Target, large ribosomal subunit protein uL22 from Bacteroidota: MEAVAKLKDFPTSPRKARLVADLIRGKKVNQALGILTYQPQQAAPVIKKVLLSAIANWQNKNEDARIEDADLYVKTIMIDGGRMLKRLRPAPQGRAYRVRKRSQHITIVVDTLENQSA

Starting antibody Fv, with VH and VL each numbered sequentially: VH: EVQLVQSGAEVKKPGSSVKVSCKASGGPLRYFSISWVRQAPGQGLEWMGVIYPAEDYINYAQKFQGRVTITADESTSTAYMELSSLRSEDTAVYYCARIDKISLYFDYWGQGTLVTVSS VL: NFMLTQPHSVSESPGKTVTISCTRSSGSISSFPVQWYQQRPGSAPTTVIYEDTKRASGVPDRFSGSIDSSSNSASLTISGLKTEDEADYYCQSPDYNGEITVFGGGTKLTVL

Here is the predicted structure of the unmutated complex.
């Protein structure tokens, strides 16, 4: 049985987050957590928190199971671009300028390797 | 090419401390994940702990918690492992080794430092 | 909290095949990556296999790694044994979060 976690409106560019995501896609969760620990990118700790949430959701669906006994892997990690917020800010003497802020959604699915073989 | 060069052999008395150095080249130490691993004579490898300076990350094996201190000096590109309250069973070769950040294996090893604890 | 158990020694003739086992005491062997190291006397260990089955750079293809979930073990298989393969071999695997790591007790390979 797979488990999902999502984070909405994460304020880092999708490209930077996808570089980190590519490192863990398909990996065993324990390796993925280790990979994320040693990455210098600012997206890594956030992705790690989302992965930990997916693992916790899996534990909630699987009574008394231990993560070390489960063959969990990162089945899916998707970084979707969120809405780009465009704001107009008044400047002195009536001119306006734009301030751009990107946001994105992170989705992580974990599943057991046993289900993969089916 | 990455190299890890360790300090020379040491002879210590029980109850004292030892500080072994591991000088890194081939990249900035700030981005190296350095573990310390020891090997008593005729025995296997034993992981002691790790440092990753870029994230201020340090972790110790439970067996050594309270006796080991792992540090890094980025200005000299040198990691250190200090083991206190030495006992005769701490006689071992001490290695520093870099963790590959993706595959999590030890891809580069220092030459080893023999620490002998004798009365 | 877990151990990796290896046979103390194995031996086999040149040209033959040997398998060194590594059994995990707690947690599924397939939930964690398994690494293998070779250590010759007086030298630091060198990597042979990482991530269960992948050979490190420069390692001949006669070295292979595998996982057997039913016995909760990993194996290092060396075919076409050569006298230069005589060494100590260690498996290694992390615990939860990849924050700690454990080595197996080591296996002395003798090539007769």
């Amino acid at each position: 049985m797979e488990a999902v976690a999502k984070l909405k409106d994460f304020p880092t560019s999708p490209r930077k987050a996808r570089l980190v995501a590519d490192l863990i896609r398909g990996k065993k969760v324990n390796q993925a957590l280790g990979i994320l620990t040693y990455q210098p990118q600012q997206a890594a700790p956030v992705i790690k928190k989302v992965l930990l949430s997916a693992i916790a959701n899996w534990q909630n669906k699987n009574e008394d199971a231990r993560i070390e006994d489960a063959d969990l892997y990162v089945k899916t990690i998707m970084i979707d671009g969120g809405r780009m917020l465009k704001r107009l800010r008044p400047a002195p003497q009536g001119r306006a300028y734009r301030v751009r802020k990107r946001s994105q959604h992170i989705t992580i699915v974990v599943d057991t390797l046993e289900n993969q073989s089916a | 090419e990455v190299q890890l060069v360790q300090s020379g052999a040491e002879v210590k008395k029980p109850g004292s401390s030892v500080k072994v150095s591991c000088k890194a080249s081939g990249g900035p130490l700030r981005y190296f994940s350095i573990s310390w691993v020891r090997q008593a004579p005729g025995q296997g490898l034993e992981w002691m702990g790790v440092i990753y300076p870029a994230e201020d990350y340090i972790n110790y094996a439970q067996k050594f918690q309270g006796r080991v201190t792992i540090t890094a000096d980025e200005s000299t590109s040198t990691a250190y492992m200090e083991l206190s309250s030495l006992r005769s069973e701490d006689t071992a070769v001490y290695y520093c080794a870099r963790i590959d950040k993706i595959s999590l294996y030890f891809d580069y090893w220092g030459q080893g430092t023999l620490v002998t604890v004798s009365s | 909290n877990f151990m990796l158990t290896q046979p103390h020694s194995v031996s086999e003739s040149p040209g033959k095949t040997v398998t060194i086992s590594c059994t995990r005491s707690s947690g599924s062997i397939s939930s964690f990556p398994v690494q293998w190291y070779q250590q010759r006397p007086g030298s630091a260990p060198t990597t042979v296999i990482y991530e269960d089955t992948k050979r490190a750079s420069g390692v001949p293809d006669r070295f292979s790694g595998s996982i057997d979930s039913s016995s909760n073990s990993a194996s290092l298989t060396i075919s076409g044994l050569k006298t230069e393969d005589e060494a100590d071999y260690y498996c290694q695997s992390p615990d939860y979060n990849g924050e700690i790591t454990v080595f197996g007790g080591g296996t002395k390979l003798t090539v007769l």

Every structure and binding verdict here is a computed prediction, not a measurement.

## Mutant 1

Does VH Lys101 to Tyr make a better or a worse binder?

Result: A much worse one, by prediction. Lys101 lies against target Tyr38, which several VH residues surround. A bulky ring may not fit there, though the mutant cannot be placed reliably enough to tell.

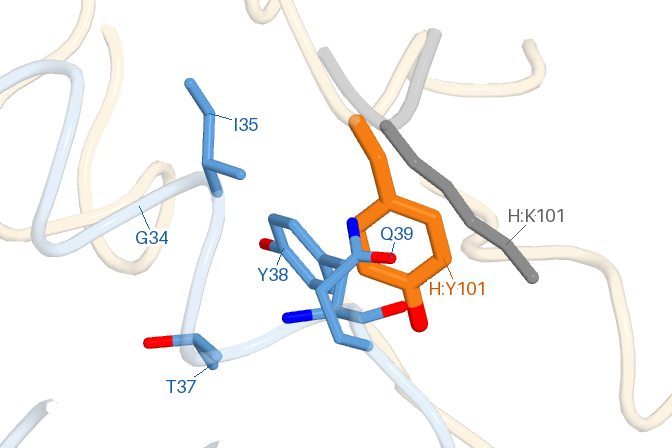
VH Lys101 (gray) to Tyr (orange), overlaid on the parent pose near target Ile35, Tyr38 and Gln39 (blue). Dashes in these pictures mark polar contacts in a single prediction; only those that persist from model to model count as bonds in the text.

## Mutant 2

Should VL Ser31 to Asn count as a gain of binding?

Result: No, it loses predicted binding. Ser31 hydrogen-bonds with target Asn30, Ala70 and Asp71. The longer amide may disturb that network in this parent sequence, but its position is uncertain.

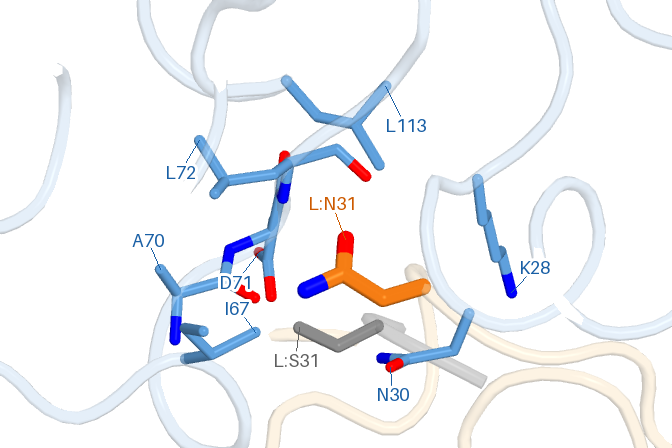
VL Ser31 to Asn, overlaid on the parent pose near target Asn30, Ala70 and Asp71.

## Mutant 3

Does VL Ser31 to Arg leave affinity intact?

Result: No, predicted affinity drops sharply, and no dependable binding mode emerges. Although Arg complements the charge of target Asp71, it is probably too long for a spot where a small hydroxyl reaches the target backbone.

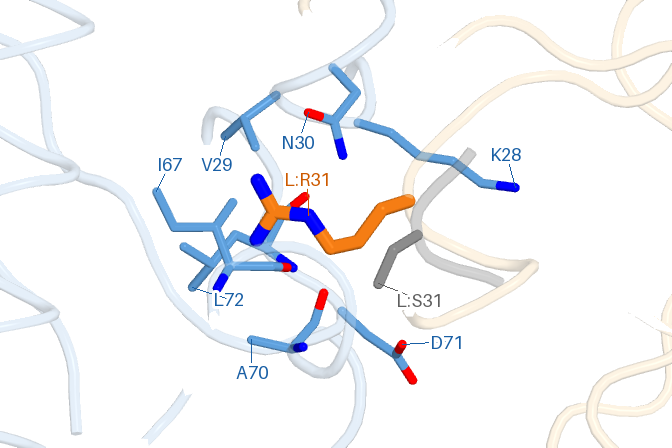
VL Ser31 to Arg, overlaid on the parent pose near target Asn30, Ala70 and Asp71.

## Mutant 4

With VH Lys101 to Leu and VL Glu51 to His, does binding drop?

Result: Yes, modelled binding drops steeply. The changes replace the Lys beside target Tyr38 and the Glu that hydrogen-bonds to target Gln31. The new contacts are unresolved, and either change could be responsible.

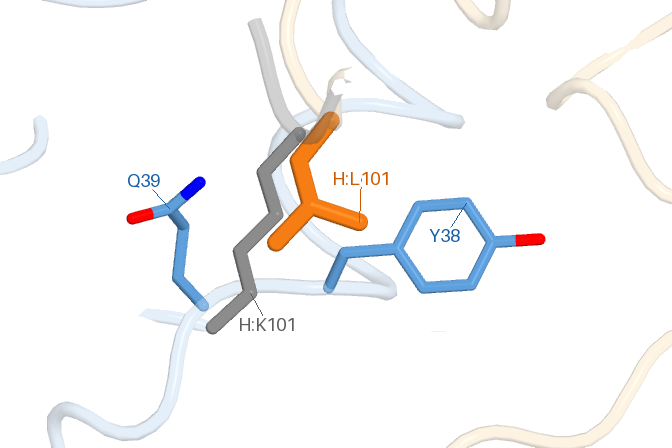
VH Lys101 to Leu, overlaid on the parent pose near target Tyr38 and Gln39.

## Mutant 5

Is VH Glu55 to Asp with VH Lys101 to Val a gain or a loss?

Result: Seemingly a large loss, as computed. Glu55 only grazes target Thr37, Gln39 and Pro40, so suspicion falls on the short, branched Val beside target Tyr38. Without a trustworthy structure or separate changes, that remains a guess.

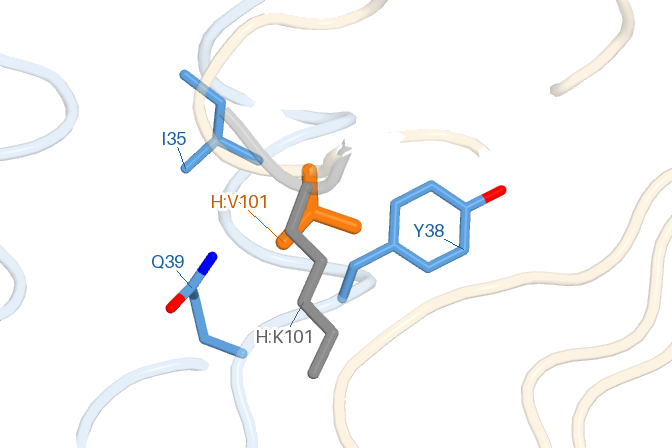
VH Lys101 to Val, overlaid on the parent pose near target Ile35, Tyr38 and Gln39.

## Mutant 6

True or false: VL Ser26 to Arg with VL Ser28 to Asp alters binding very little?

Result: False; predicted binding deteriorates badly. Ser26 sits near target Arg66, while Ser28 bonds backbone to backbone with target Glu68 and rests against Asp69. Each change may bring like charges together, although the mutant's arrangement is unclear.

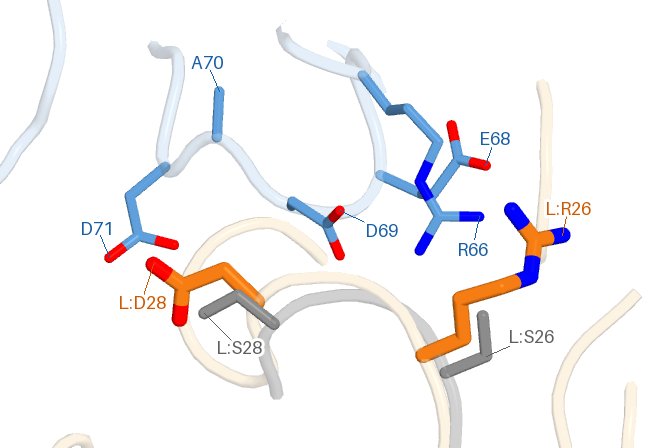
VL Ser26 to Arg and Ser28 to Asp, overlaid on the parent pose near target Arg66, Glu68 and Asp69.

## Mutant 7

Do VL Ser30 to Val and VL Gly98 to Gln make a better or a worse binder?

Result: A far worse one is predicted, with no settled placement. Val cannot keep the side-chain hydrogen bond from Ser30 to target Asp71, a plausible cost. Gln, replacing a Gly that skims target Asn30 and Gly34, may also contribute.

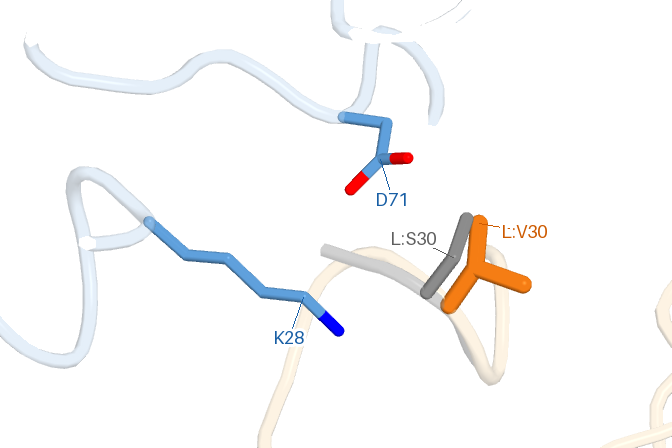
VL Ser30 to Val, with target Lys28 and Asp71.

## Mutant 8

Should VL Pro33 to Asn count as a gain of binding?

Result: Yes, a large predicted gain. Pro33 only leans on target Gln31, whereas Asn hydrogen-bonds to both Gln31 and Lys28, so an amide appears to suit this polar patch. Nearby, VL Ser28 gains a hydrogen bond to target Asp69, and VL Asp95 replaces VL Ser31 and Asn97 in bonding to target Asn30. This mutant becomes the parent sequence.

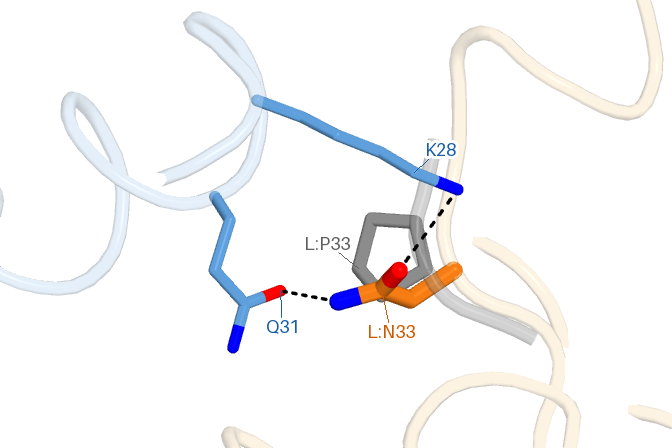
VL Pro33 to Asn, with target Lys28 and Gln31.

## Mutant 9

Do VH Ile102 to Tyr and VL Gly98 to Lys leave affinity where it was?

Result: No, predicted affinity increases. Tyr102 keeps the contact with target Leu23 but loses a backbone hydrogen bond to Gln31, while VH Lys101 gains one to target Gln39. Lys98 just reaches target Glu68, where opposite charges may help. Neither change can be credited alone, and both enter the parent sequence.

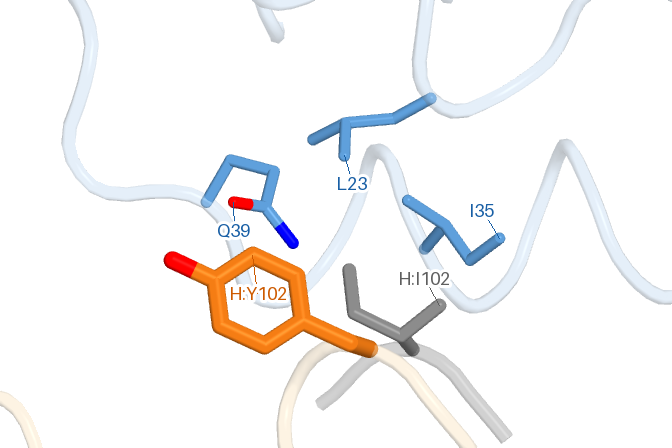
VH Ile102 to Tyr, with target Leu23, Ile35 and Gln39.

## Mutant 10

With VL Ser31 to Asp and VL Pro94 to Val, does binding drop?

Result: Yes, computed binding falls heavily, and the complex is poorly defined. Ser31 hydrogen-bonds to target Asp71 and the Glu68 backbone, an acidic patch likely to repel Asp. Pro94 only brushes target Asn30, but its replacement could matter too.

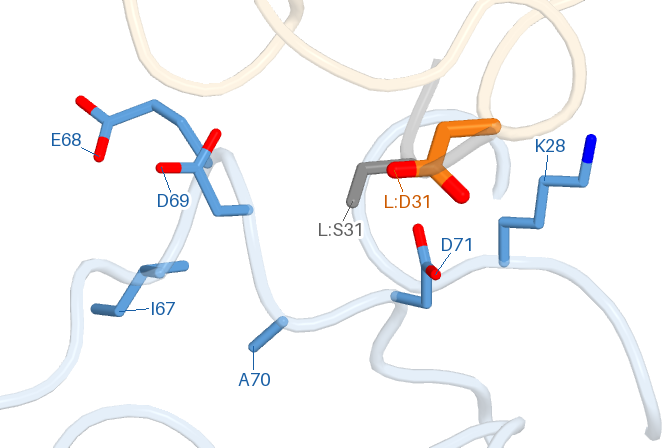
VL Ser31 to Asp, with target Glu68, Asp69 and Asp71.

## Mutant 11

Is VH Lys101 to Gln with VH Tyr102 to Ile a gain or a loss?

Result: Seemingly neither; the prediction is a wash. Gln, flexible and unbranched near the backbone like Lys, stays against target Tyr38 and adds a hydrogen bond to its backbone. Ile102 regains the bond to target Gln31. These added contacts bring no evident benefit, and the parent sequence stays.

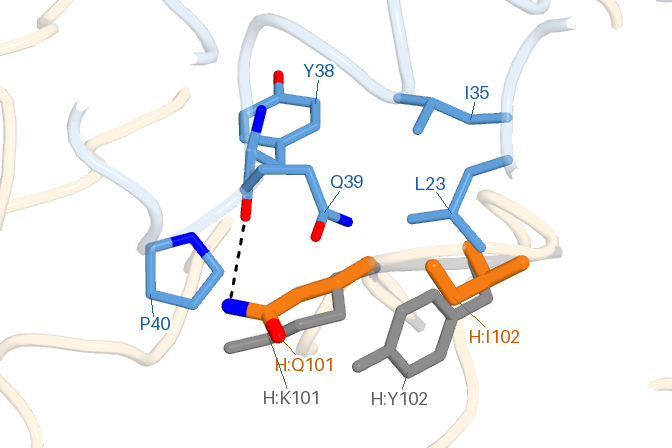
VH Lys101 to Gln and Tyr102 to Ile, with target Leu23, Ile35, Tyr38 and Gln39.

## Mutant 12

True or false: VH Leu104 to Tyr with VL Pro94 to Gln alters binding very little?

Result: False; modelled binding deteriorates greatly. Leu104 nestles against target Gln31, Gly34, Ile35 and Tyr38, a helix face that may lack room for Tyr. No reliable structure confirms this, and the VL change near target Asn30 may share the blame.

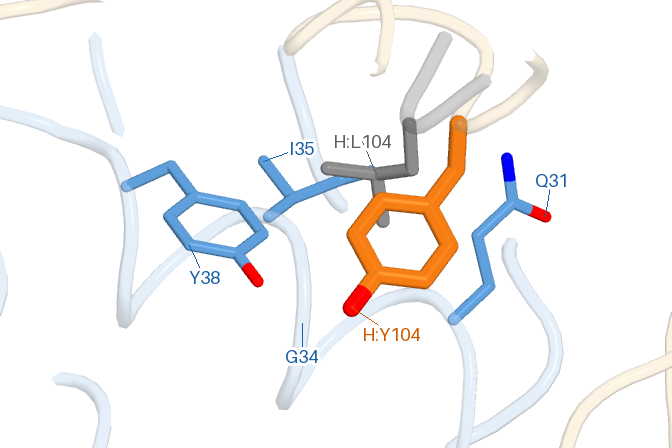
VH Leu104 to Tyr, with target Gln31, Gly34, Ile35 and Tyr38.

## Mutant 13

Do VH Lys101 to Pro and VL Ser31 to Asn make a better or a worse binder?

Result: Neither; predicted binding stays comparable. Pro101 gives up packing against target Tyr38 but keeps the backbone bond to Gln39. Asn31 hydrogen-bonds to the backbone of target Ile67, Glu68, Asp71 and Leu72. Since Asn31 alone does worse in mutant 2, its effect seems to depend on the surrounding sequence. Neither change is kept.

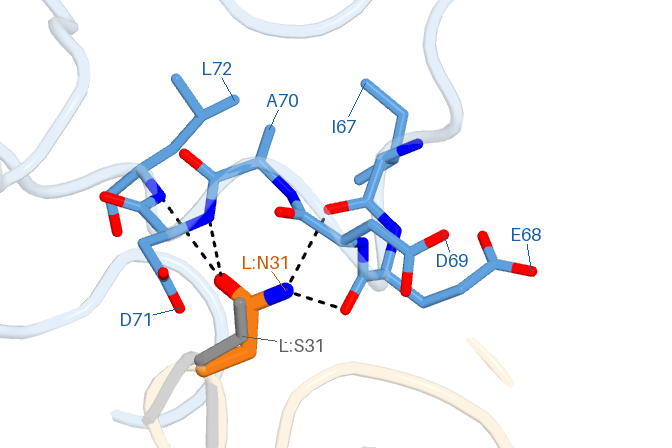
VL Ser31 to Asn, with target Ile67, Glu68, Asp71 and Leu72.

## Mutant 14

Should VH Glu55 to Arg with VH Tyr102 to Ile count as a gain of binding?

Result: Yes, it gains predicted binding. Where Glu55 hardly reaches the target, Arg lies along target Gln39, Pro40 and Pro45 and hydrogen-bonds to the Pro40 backbone. Ile102 touches target Leu23 and Ile35 and bonds to Gln31. Ile102 also appears in the neutral mutant 11, which hints at a role for Arg55 without isolating it. Both changes join the parent sequence.

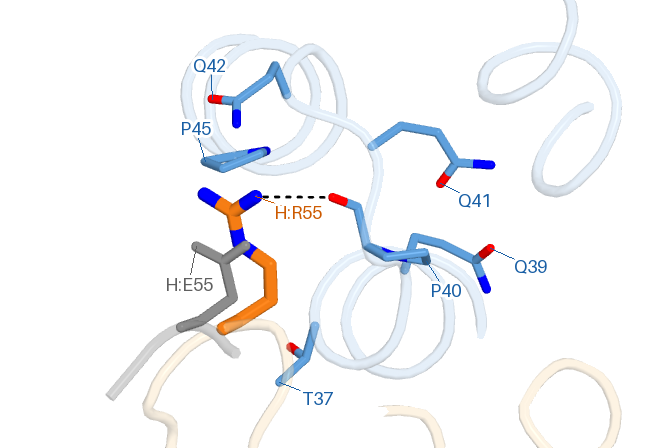
VH Glu55 to Arg, with target Gln39, Pro40 and Pro45.

## Mutant 15

Does VH Tyr52 to Asn leave affinity intact?

Result: Yes, expected affinity is intact. Asn preserves the packing and backbone hydrogen bond at target Tyr38, and trades contact with Gln39 for a bond to the Thr37 backbone. The ring therefore seems dispensable, but the parent sequence retains Tyr52.

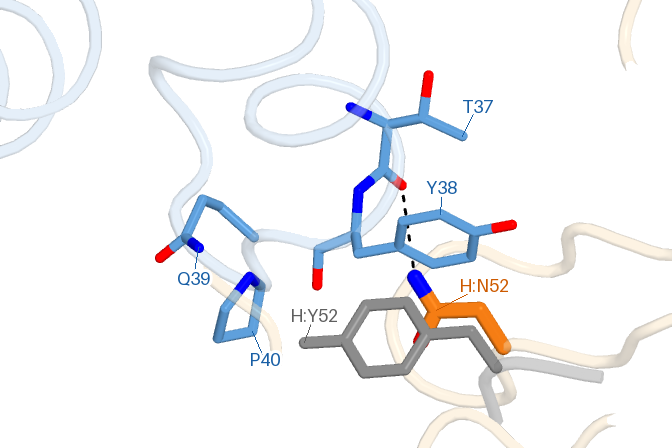
VH Tyr52 to Asn, with target Thr37, Tyr38 and Gln39.

## Mutant 16

With VL Pro94 to Ser and VL Asn97 to Leu, does binding drop?

Result: No, predicted binding climbs. Asn97 touches target Leu33, while Leu reaches both Leu33 and Ile67, plausibly a better match for these nonpolar side chains. The Ser94 backbone hydrogen-bonds to target Asn30 as VL Asp95 lets go, and VL Lys98 forms a salt bridge with target Glu68. Both changes pass into the parent sequence, their separate shares unknown.

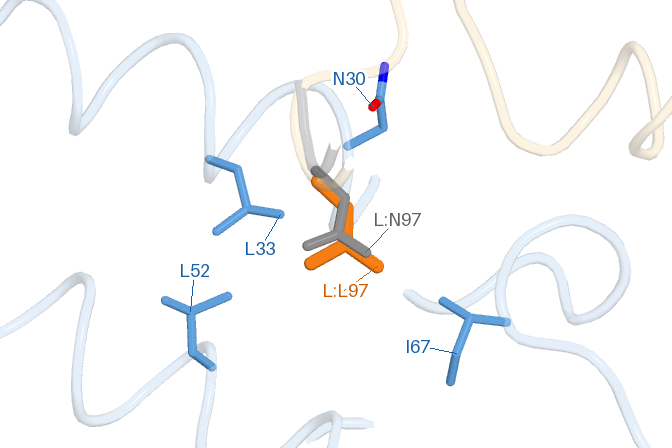
VL Asn97 to Leu, with target Asn30, Leu33, Leu52 and Ile67.

## Mutant 17

Is VL Ser26 to Asp with VL Ser94 to Lys a gain or a loss?

Result: Seemingly neither, as modelled. Asp26 turns a glancing contact with target Arg66 into a salt bridge, but repulsion from nearby target Glu68 may cancel the benefit. Lys94 keeps the bond to target Asn30, which uses the binder's backbone. The parent sequence stays.

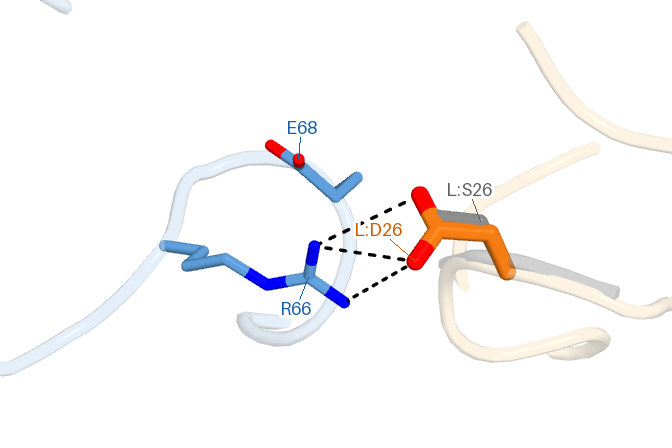
VL Ser26 to Asp, with target Arg66 and Glu68.

## What does this target want from a binder?

The best design is mutant 16, predicted to bind far better than the start. It carries VH Arg55 and VL Asn33, Ser94, Leu97 and Lys98.

Its sequence: VH: EVQLVQSGAEVKKPGSSVKVSCKASGGPLRYFSISWVRQAPGQGLEWMGVIYPARDYINYAQKFQGRVTITADESTSTAYMELSSLRSEDTAVYYCARIDKISLYFDYWGQGTLVTVSS VL: NFMLTQPHSVSESPGKTVTISCTRSSGSISSFNVQWYQQRPGSAPTTVIYEDTKRASGVPDRFSGSIDSSSNSASLTISGLKTEDEADYYCQSSDYLKEITVFGGGTKLTVL

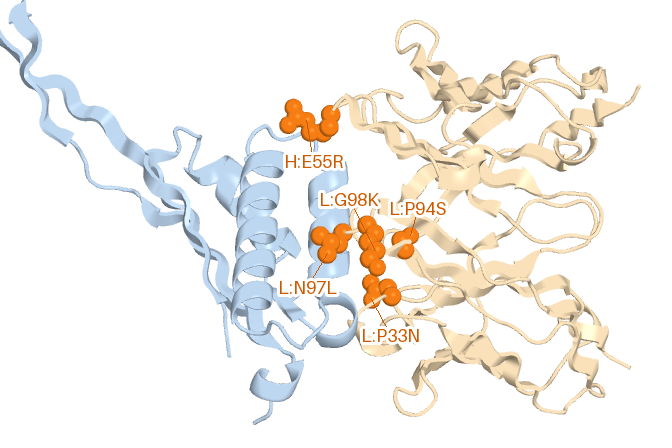
The final complex, with the target pale blue, the binder pale orange and side chains that differ from the start as orange spheres.

The predictions favor a VH surface that encloses target Tyr38, using VH Ser33, Val50, Tyr52, Tyr57, Ile99, Lys101 and Leu104. Aliphatic side chains at VH 102 and 104 suit the surface around target Ile35, and a long Arg at VH 55 extends the contact to target Pro45. VH 52 tolerates Asn, and VH 101 tolerates Gln or Pro in the pairings tried.

In VL, they favor compact hydrogen-bonding residues: Ser30 and Ser31 toward target Asp71 and, most clearly, Asn33 toward target Lys28 and Gln31, which VL Asp52 and Glu51 also engage. A nonpolar VL Leu97 suits target Leu33 and Ile67, and a positive VL Lys98 complements target Glu68.

They disfavor Tyr at VH 101 and Arg at VL 31. Less certainly, because the changes come in pairs, they also argue against Asp at VL 28 or 31 beside the target's acidic stretch, against losing the hydrogen bonds of VL Ser30 or Glu51, and against Leu or Val at VH 101 and Tyr at VH 104.